# Fitting a minibinder to an ArsR family regulator

The starting design is a 91-residue helical minibinder with no reliable placement on its target, a bacterial ArsR family transcriptional regulator. All structures here are predictions, and every binding outcome is deduced from them without measurement.

Target: METSRAVQALSALAQESRLEVFRLLVRCGEEGLPAGKIAEQVGVPPATLSFHLKELSRAGLISHRRAGRSLIYRVDFEGMRGLLCYLMEDCCQGKPELCQPDFNEADCCKSPTSRRKKHSPQKR

Starting design: GGSVLDLLEKFLRLMIKYSPKPEPMKIDPKEFSRVKKEFRKNNPGGPLSPREELEFIFWILFNADLRKYIPEEKHEEVMEEIDEIIDEHLQ

In silico complex, binder last:
Amino acid sequence: METSRAVQALSALAQESRLEVFRLLVRCGEEGLPAGKIAEQVGVPPATLSFHLKELSRAGLISHRRAGRSLIYRVDFEGMRGLLCYLMEDCCQGKPELCQPDFNEADCCKSPTSRRKKHSPQKR
Amino acid sequence: GGSVLDLLEKFLRLMIKYSPKPEPMKIDPKEFSRVKKEFRKNNPGGPLSPREELEFIFWILFNADLRKYIPEEKHEEVMEEIDEIIDEHLQ
């Protein structure tokens, strides 16, 4: 990711409501959420949310698909991966696996219980 | 540890907390690259610990361009809170 693109993404995230929206969508993963649900959970007026979604989309951090009359927004994983890899490039010291995002992508989109997971300590 | 995204979120919330003006924070790519090179020159040692790596990235983000959005008298307080965020995350 180019420095100019990374800086654009950081600037888009440097606003409280946009950061809340992005965090919510990270937790939803590939399923995403329709704009109405996002507005409800973040607690902002629909017109304000529409502006924030446009800013996040322009920065390459989220994308959408049409579902009937609604737009379903989700994280653009390539955009987010590119930002994280850019930030960690000099700090990773040749360990690109540290640039992989760690998603809990089911919690906000599931009804009841958290998923049980027991495995070896880590993968590189 | 937690994800780098979690740490970036905490850092950005800290910048927003100390910058009461509603204007978007912008980072100059040229200044960011310059500060990265300067930091590398001043810290040429061996491998960084996980804490040092996080301090490196947040120090660069703050000093490249974000400090201008924060009153100068708050800068020490902000840097102390950056250290606290890193400490809580790394344990």

Each mutant is made from, and compared with, the reference: the best design so far. Residues belong to the binder unless marked as the target's.

## 1. K36->R

Problem: K36, in helix 2, has no defined partner. Does arginine help?

Solution: The score is essentially unchanged and the binder remains unplaced, so lysine stays.

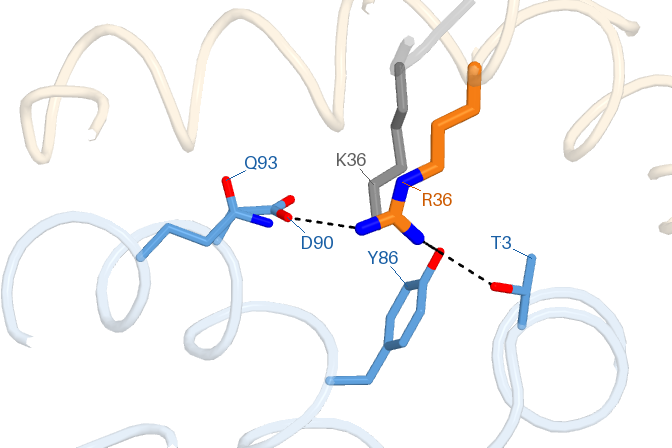
K36->R near target Y86 and D90, with the old side chain gray, the new one orange and target residues blue. Here and below, any dashes link polar atoms that lie close in one sampled model; some don't hold up in repeat predictions, and the text doesn't count them.

## 2. V4->W

Problem: V4, in helix 1, also lacks a known contact. What does a large ring do?

Solution: Predicted binding stays level. No clear pose emerges, and the edit is dropped.

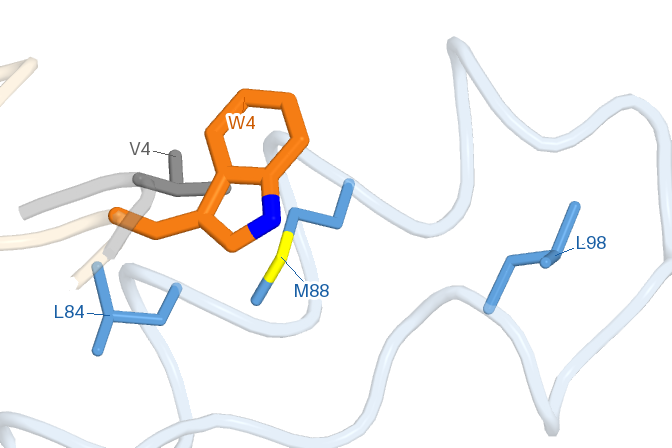
V4->W near target L84, M88 and L98.

## 3. V4->M + I27->L + F56->I

Problem: What happens when helix 1, a loop and helix 3 of the unplaced binder change together?

Solution: The mutant is far superior by the score and becomes the reference. M4 meets target M88, L27 lies against target V7, L10 and S11, and I56 grazes target D90. Better hydrophobic fit may seat the binder, though this mutant cannot apportion credit.

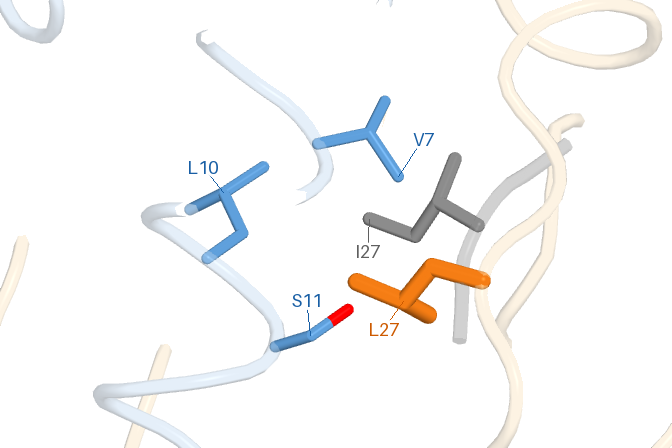
I27->L beside target V7, L10 and S11.

## 4. L8->A + M15->W + I56->S

Problem: In helix 1, L8 brushes target L10, L83, L84 and L87, and M15 brushes target A14. I56 grazes target D90. Can such light contacts be changed?

Solution: The edits are predicted to diminish binding greatly. The pose dissolves, perhaps because alanine and serine leave gaps or tryptophan crowds its neighbours.

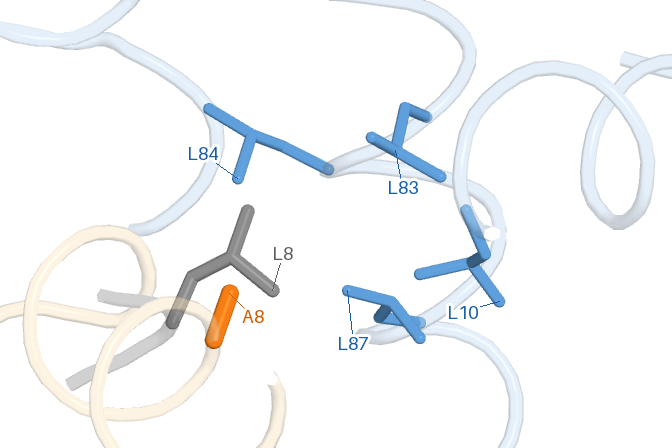
L8->A among target L10, L83, L84 and L87.

## 5. I16->T + I57->L + L61->F

Problem: I16, in helix 1, touches target A14, Q15, E16 and L19. In helix 3, I57 meets target M88 and C91, and L61 meets target L87. How do new shapes fare?

Solution: They are far inferior by the score. No dependable placement survives, suggesting that this packing is sensitive to shape or polarity.

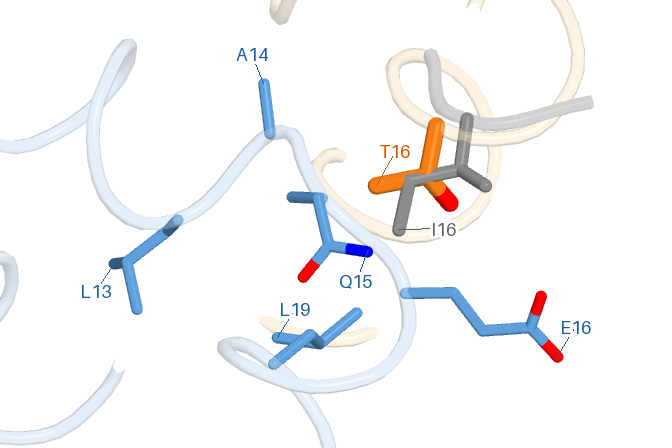
I16->T near target A14, Q15, E16 and L19.

## 6. E9->R + L12->F + L61->F

Problem: In helix 1, E9 forms a salt bridge with target R23, and L12 contacts target L13, A14 and L19. L61 meets target L87. What follows from reversed charge and added rings?

Solution: Predicted binding diminishes sharply, and the pose is lost. Repulsion from target R23 or crowding could be responsible.

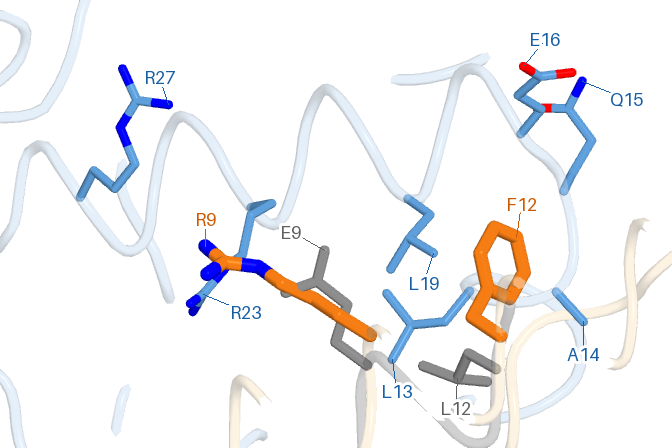
L12->F + E9->R, overlaid on the reference pose, near target L13, L19 and R23.

## 7. P29->Y + S33->Q + P47->Q

Problem: In helix 2, P29 rests on target S4 and V7, and S33 skims target T3. Loop residue P47 has no consistent partner. Do longer side chains suit?

Solution: By the score, the mutant is far inferior. Its placement becomes uncertain, possibly because the prolines helped shape the backbone.

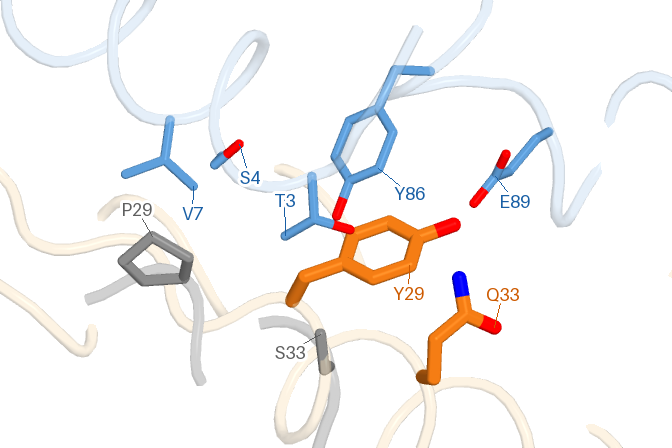
P29->Y + S33->Q, overlaid on the reference pose, near target T3, S4 and V7.

## 8. R40->V

Problem: R40, in helix 2, forms salt bridges with target E89 and D90. What does valine do here?

Solution: It is predicted to diminish binding. V40 holds no lasting contact, and packing shifts elsewhere. Losing the charge pairs is the likely cost.

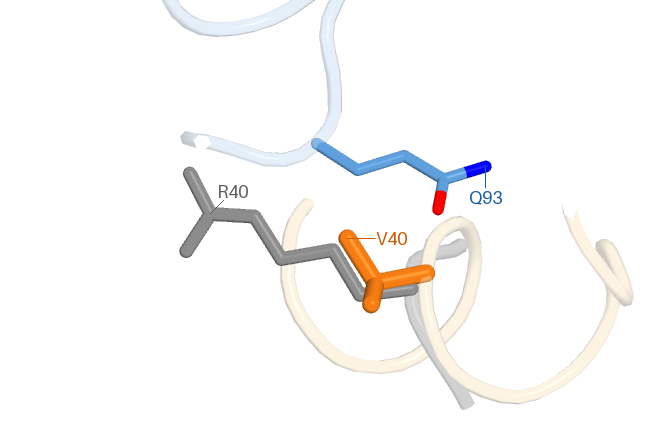
R40->V near target Q93, with the old binder overlaid on the new pose.

## 9. E53->R

Problem: E53, in helix 3, touches target C91. How does the opposite charge fare?

Solution: It is predicted to boost binding, and this mutant becomes the reference. R53 keeps target C91, reaches target F103 and hydrogen-bonds to the backbone of target Q100. Arginine's length and hydrogen-bond donors probably suit this loop.

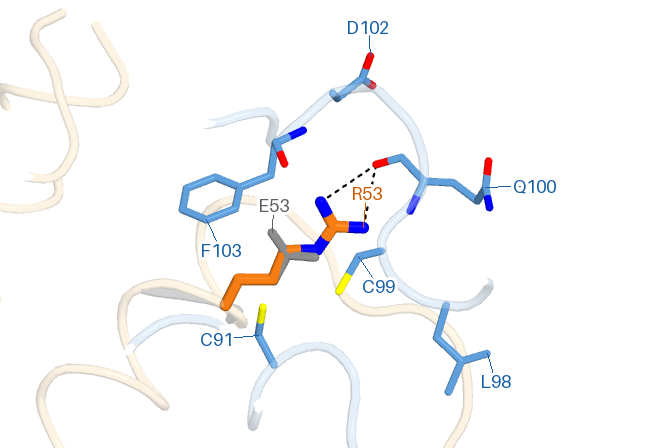
E53->R near target C91, Q100 and F103, with the old binder overlaid on the new pose.

## 10. M25->F + L27->I + L48->K

Problem: In the loops, M25 touches target A14, L48 touches target C91, and L27 contacts target L10 and S11, its backbone hydrogen-bonding to the latter. What do replacements bring?

Solution: The result is far inferior by the score. F25 retains its partner, but I27 trades target S11 for target V7, and K48 disengages. The lost hydrogen bond and packing may explain it.

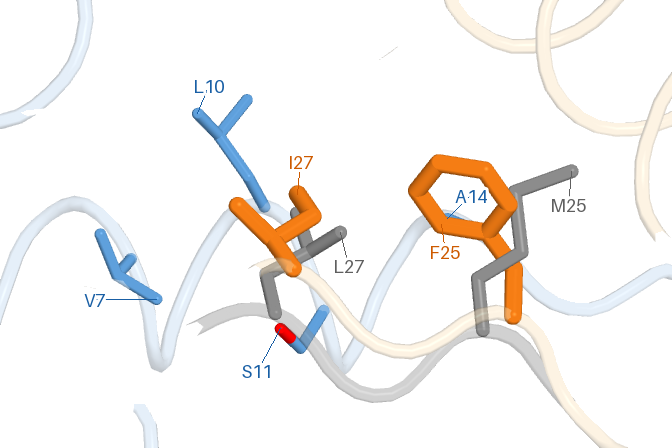
L27->I + M25->F beside target V7, L10, S11 and A14.

## 11. M25->V + F32->D + K36->E

Problem: M25 touches target A14. In helix 2, F32 covers target V7 and L10, while K36 lies on target Y86 and pairs with target E89 and D90. How is a more acidic face received?

Solution: Modelled binding diminishes steeply, leaving no settled pose. Acids plausibly suit neither the hydrophobic patch nor the acidic one.

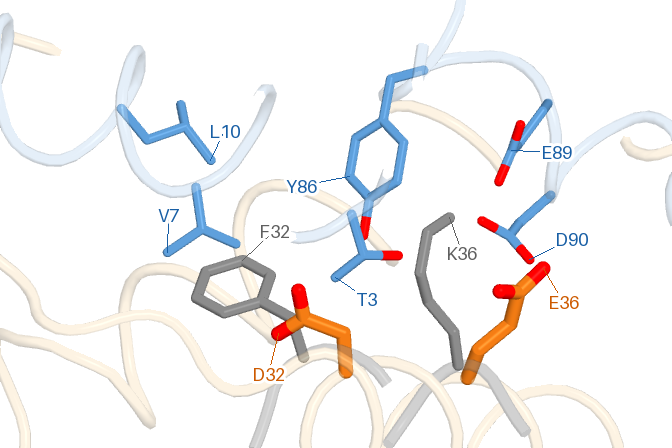
F32->D + K36->E, overlaid on the reference pose, near target V7, L10, E89 and D90.

## 12. K36->R

Problem: Now that K36 pairs with target E89 and D90, what does arginine do?

Solution: It is inferior by the score. R36 hydrogen-bonds to target Y86 and keeps target D90, but positions 36 and 40 both lose their bridge to target E89. Geometry apparently matters alongside charge, which mutant 1, lacking a pose, could not reveal.

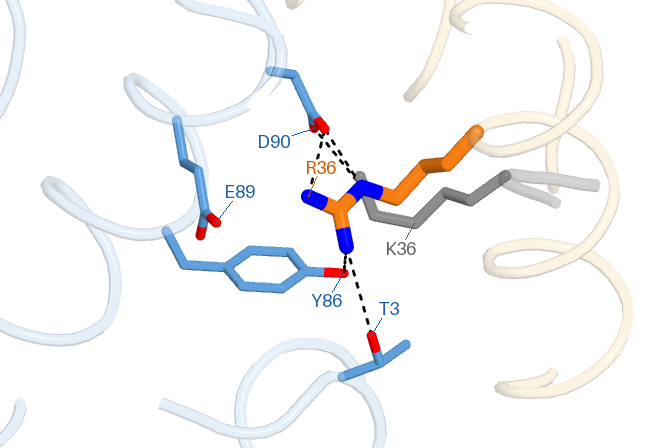
K36->R beside target Y86, E89 and D90.

## 13. P24->S + K26->S + P29->T

Problem: Loop residue P24 touches target Q15, K26 skims target S11, and P29 rests on target S4 and V7. Do small polar residues serve?

Solution: They are predicted to diminish binding substantially. S24 loses contact, S26 still skims its partner, and T29 leaves target V7 for target T3. Removing prolines may loosen this segment.

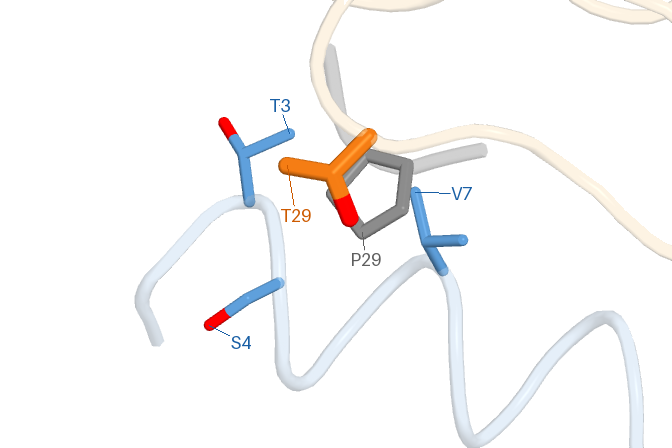
P29->T near target T3, S4 and V7.

## 14. I56->F

Problem: I56 now rests against target D90. What if the original phenylalanine returns?

Solution: The reversion is far inferior by the score. F56 makes no stable target contact, and L8, L27 and K36 each lose one. The ring may disturb the binder's seating, implying that I56 contributed in mutant 3.

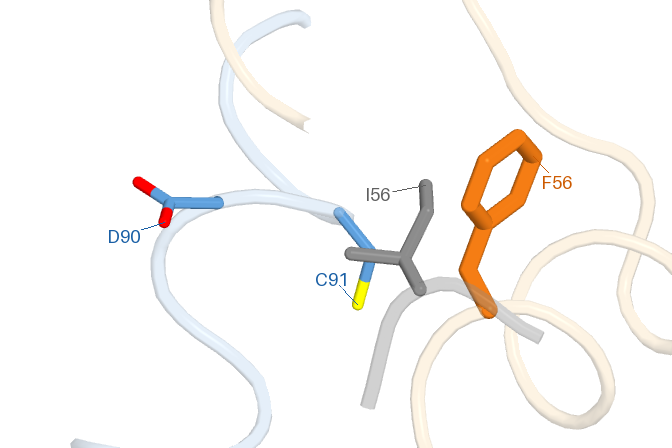
I56->F near target D90 and C91.

## 15. R40->K + R53->V + I57->A

Problem: R40 pairs with target E89 and D90, R53 engages target C91, Q100 and F103, and I57 meets target L87 and M88. What does shortening all three do?

Solution: It greatly diminishes predicted binding. The binder has no clear seat, probably through lost reach and packing.

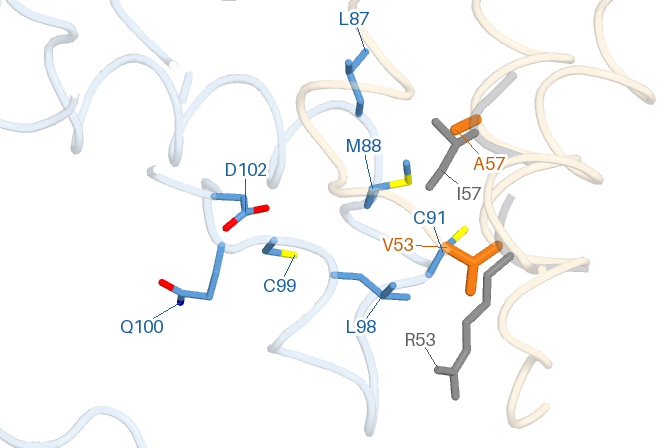
R53->V + I57->A near target L87, M88, C91 and Q100.

## 16. K26->E + F32->R + I56->L

Problem: K26 skims target S11, F32 covers target V7 and L10, and I56 meets target D90. How does this combination fare?

Solution: It is far inferior by the score and cannot be placed reliably. As in mutant 11, charge at position 32 is a suspect, though never tested alone.

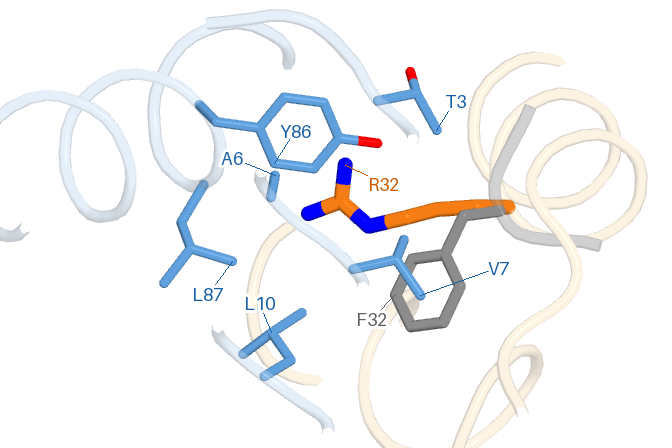
F32->R, overlaid on the reference pose, near target V7, L10 and Y86.

## 17. M4->V + L27->I + R53->E

Problem: M4 touches target L84, L27 holds target L10 and S11, and R53 engages target C91, Q100 and F103. What if all three revert?

Solution: Binding is expected to diminish severely. The pose vanishes despite I56, and losing R53 probably contributes, given mutant 9.

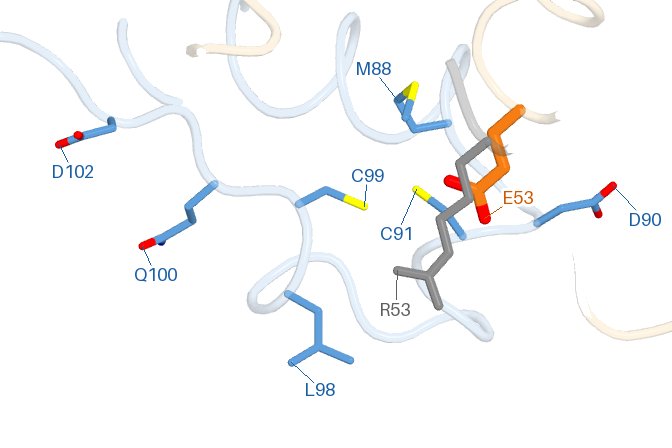
R53->E near target D90, C91, Q100 and D102.

## 18. L5->W + E9->Y + M25->F

Problem: In helix 1, L5 touches target F22, R23 and V26, while E9 meets target L19 and pairs with target R23. M25 touches target A14. What do three aromatics do?

Solution: Together they are predicted to boost binding, giving a new reference. W5 additionally reaches target M80, Y9 replaces the salt bridge with hydrogen bonds to target E20 and R23, and F25 keeps target A14. R13 gains a salt bridge to target E16. Broader coverage by helix 1 is a plausible reason, but no edit is isolated.

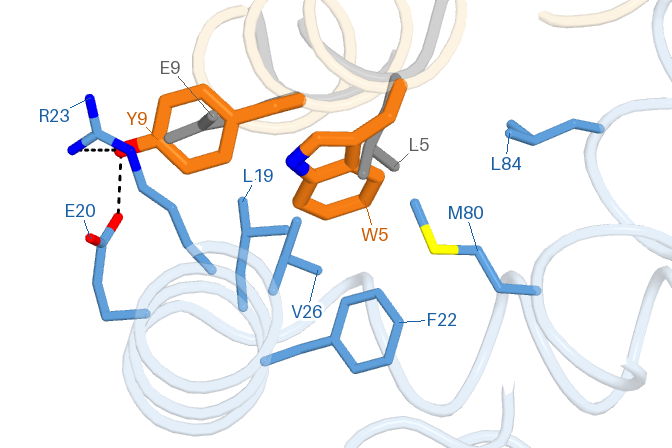
L5->W + E9->Y near target E20, F22, R23 and M80.

## What the target wants

Mutant 18 is the best overall, confidently placed and far superior to the start by the score. It carries V4->M + L5->W + E9->Y + M25->F + I27->L + E53->R + F56->I.

Final design: GGSMWDLLYKFLRLMIKYSPKPEPFKLDPKEFSRVKKEFRKNNPGGPLSPRERLEIIFWILFNADLRKYIPEEKHEEVMEEIDEIIDEHLQ

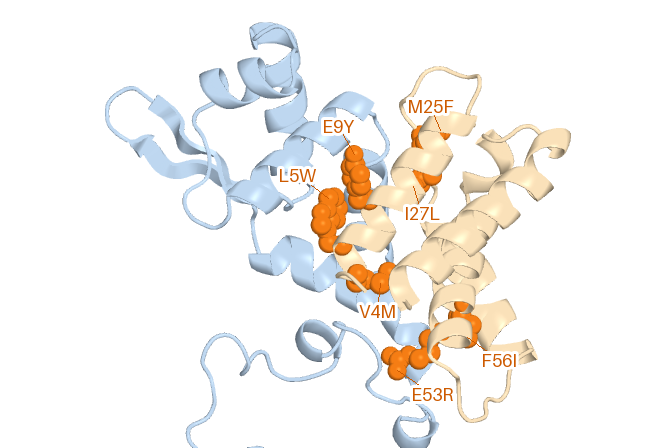
The final complex, with the target pale blue, the binder pale orange and changed side chains as orange spheres.

The predictions favor a broad hydrophobic face. M4, L8, I57 and L61 share target L10, L84, L87 and M88, while L27, P29 and F32 cover the helix bearing target V7. Aromatic W5 and Y9 join L12 and I16 along the target's stretch from L13 to V26.

They also favor positive side chains at particular sites: R13 by target E16 and E20, lysine at 36 by target E89 and D90, and a long arginine at 53 reaching target F103. Arginine is preferred to valine at 40, although its bridges are absent from the final model.

Single edits argue against phenylalanine replacing I56 and arginine replacing K36. Less directly, combined edits warn against charging position 32, putting an acid at 36, shrinking L8 or I57, and removing P29.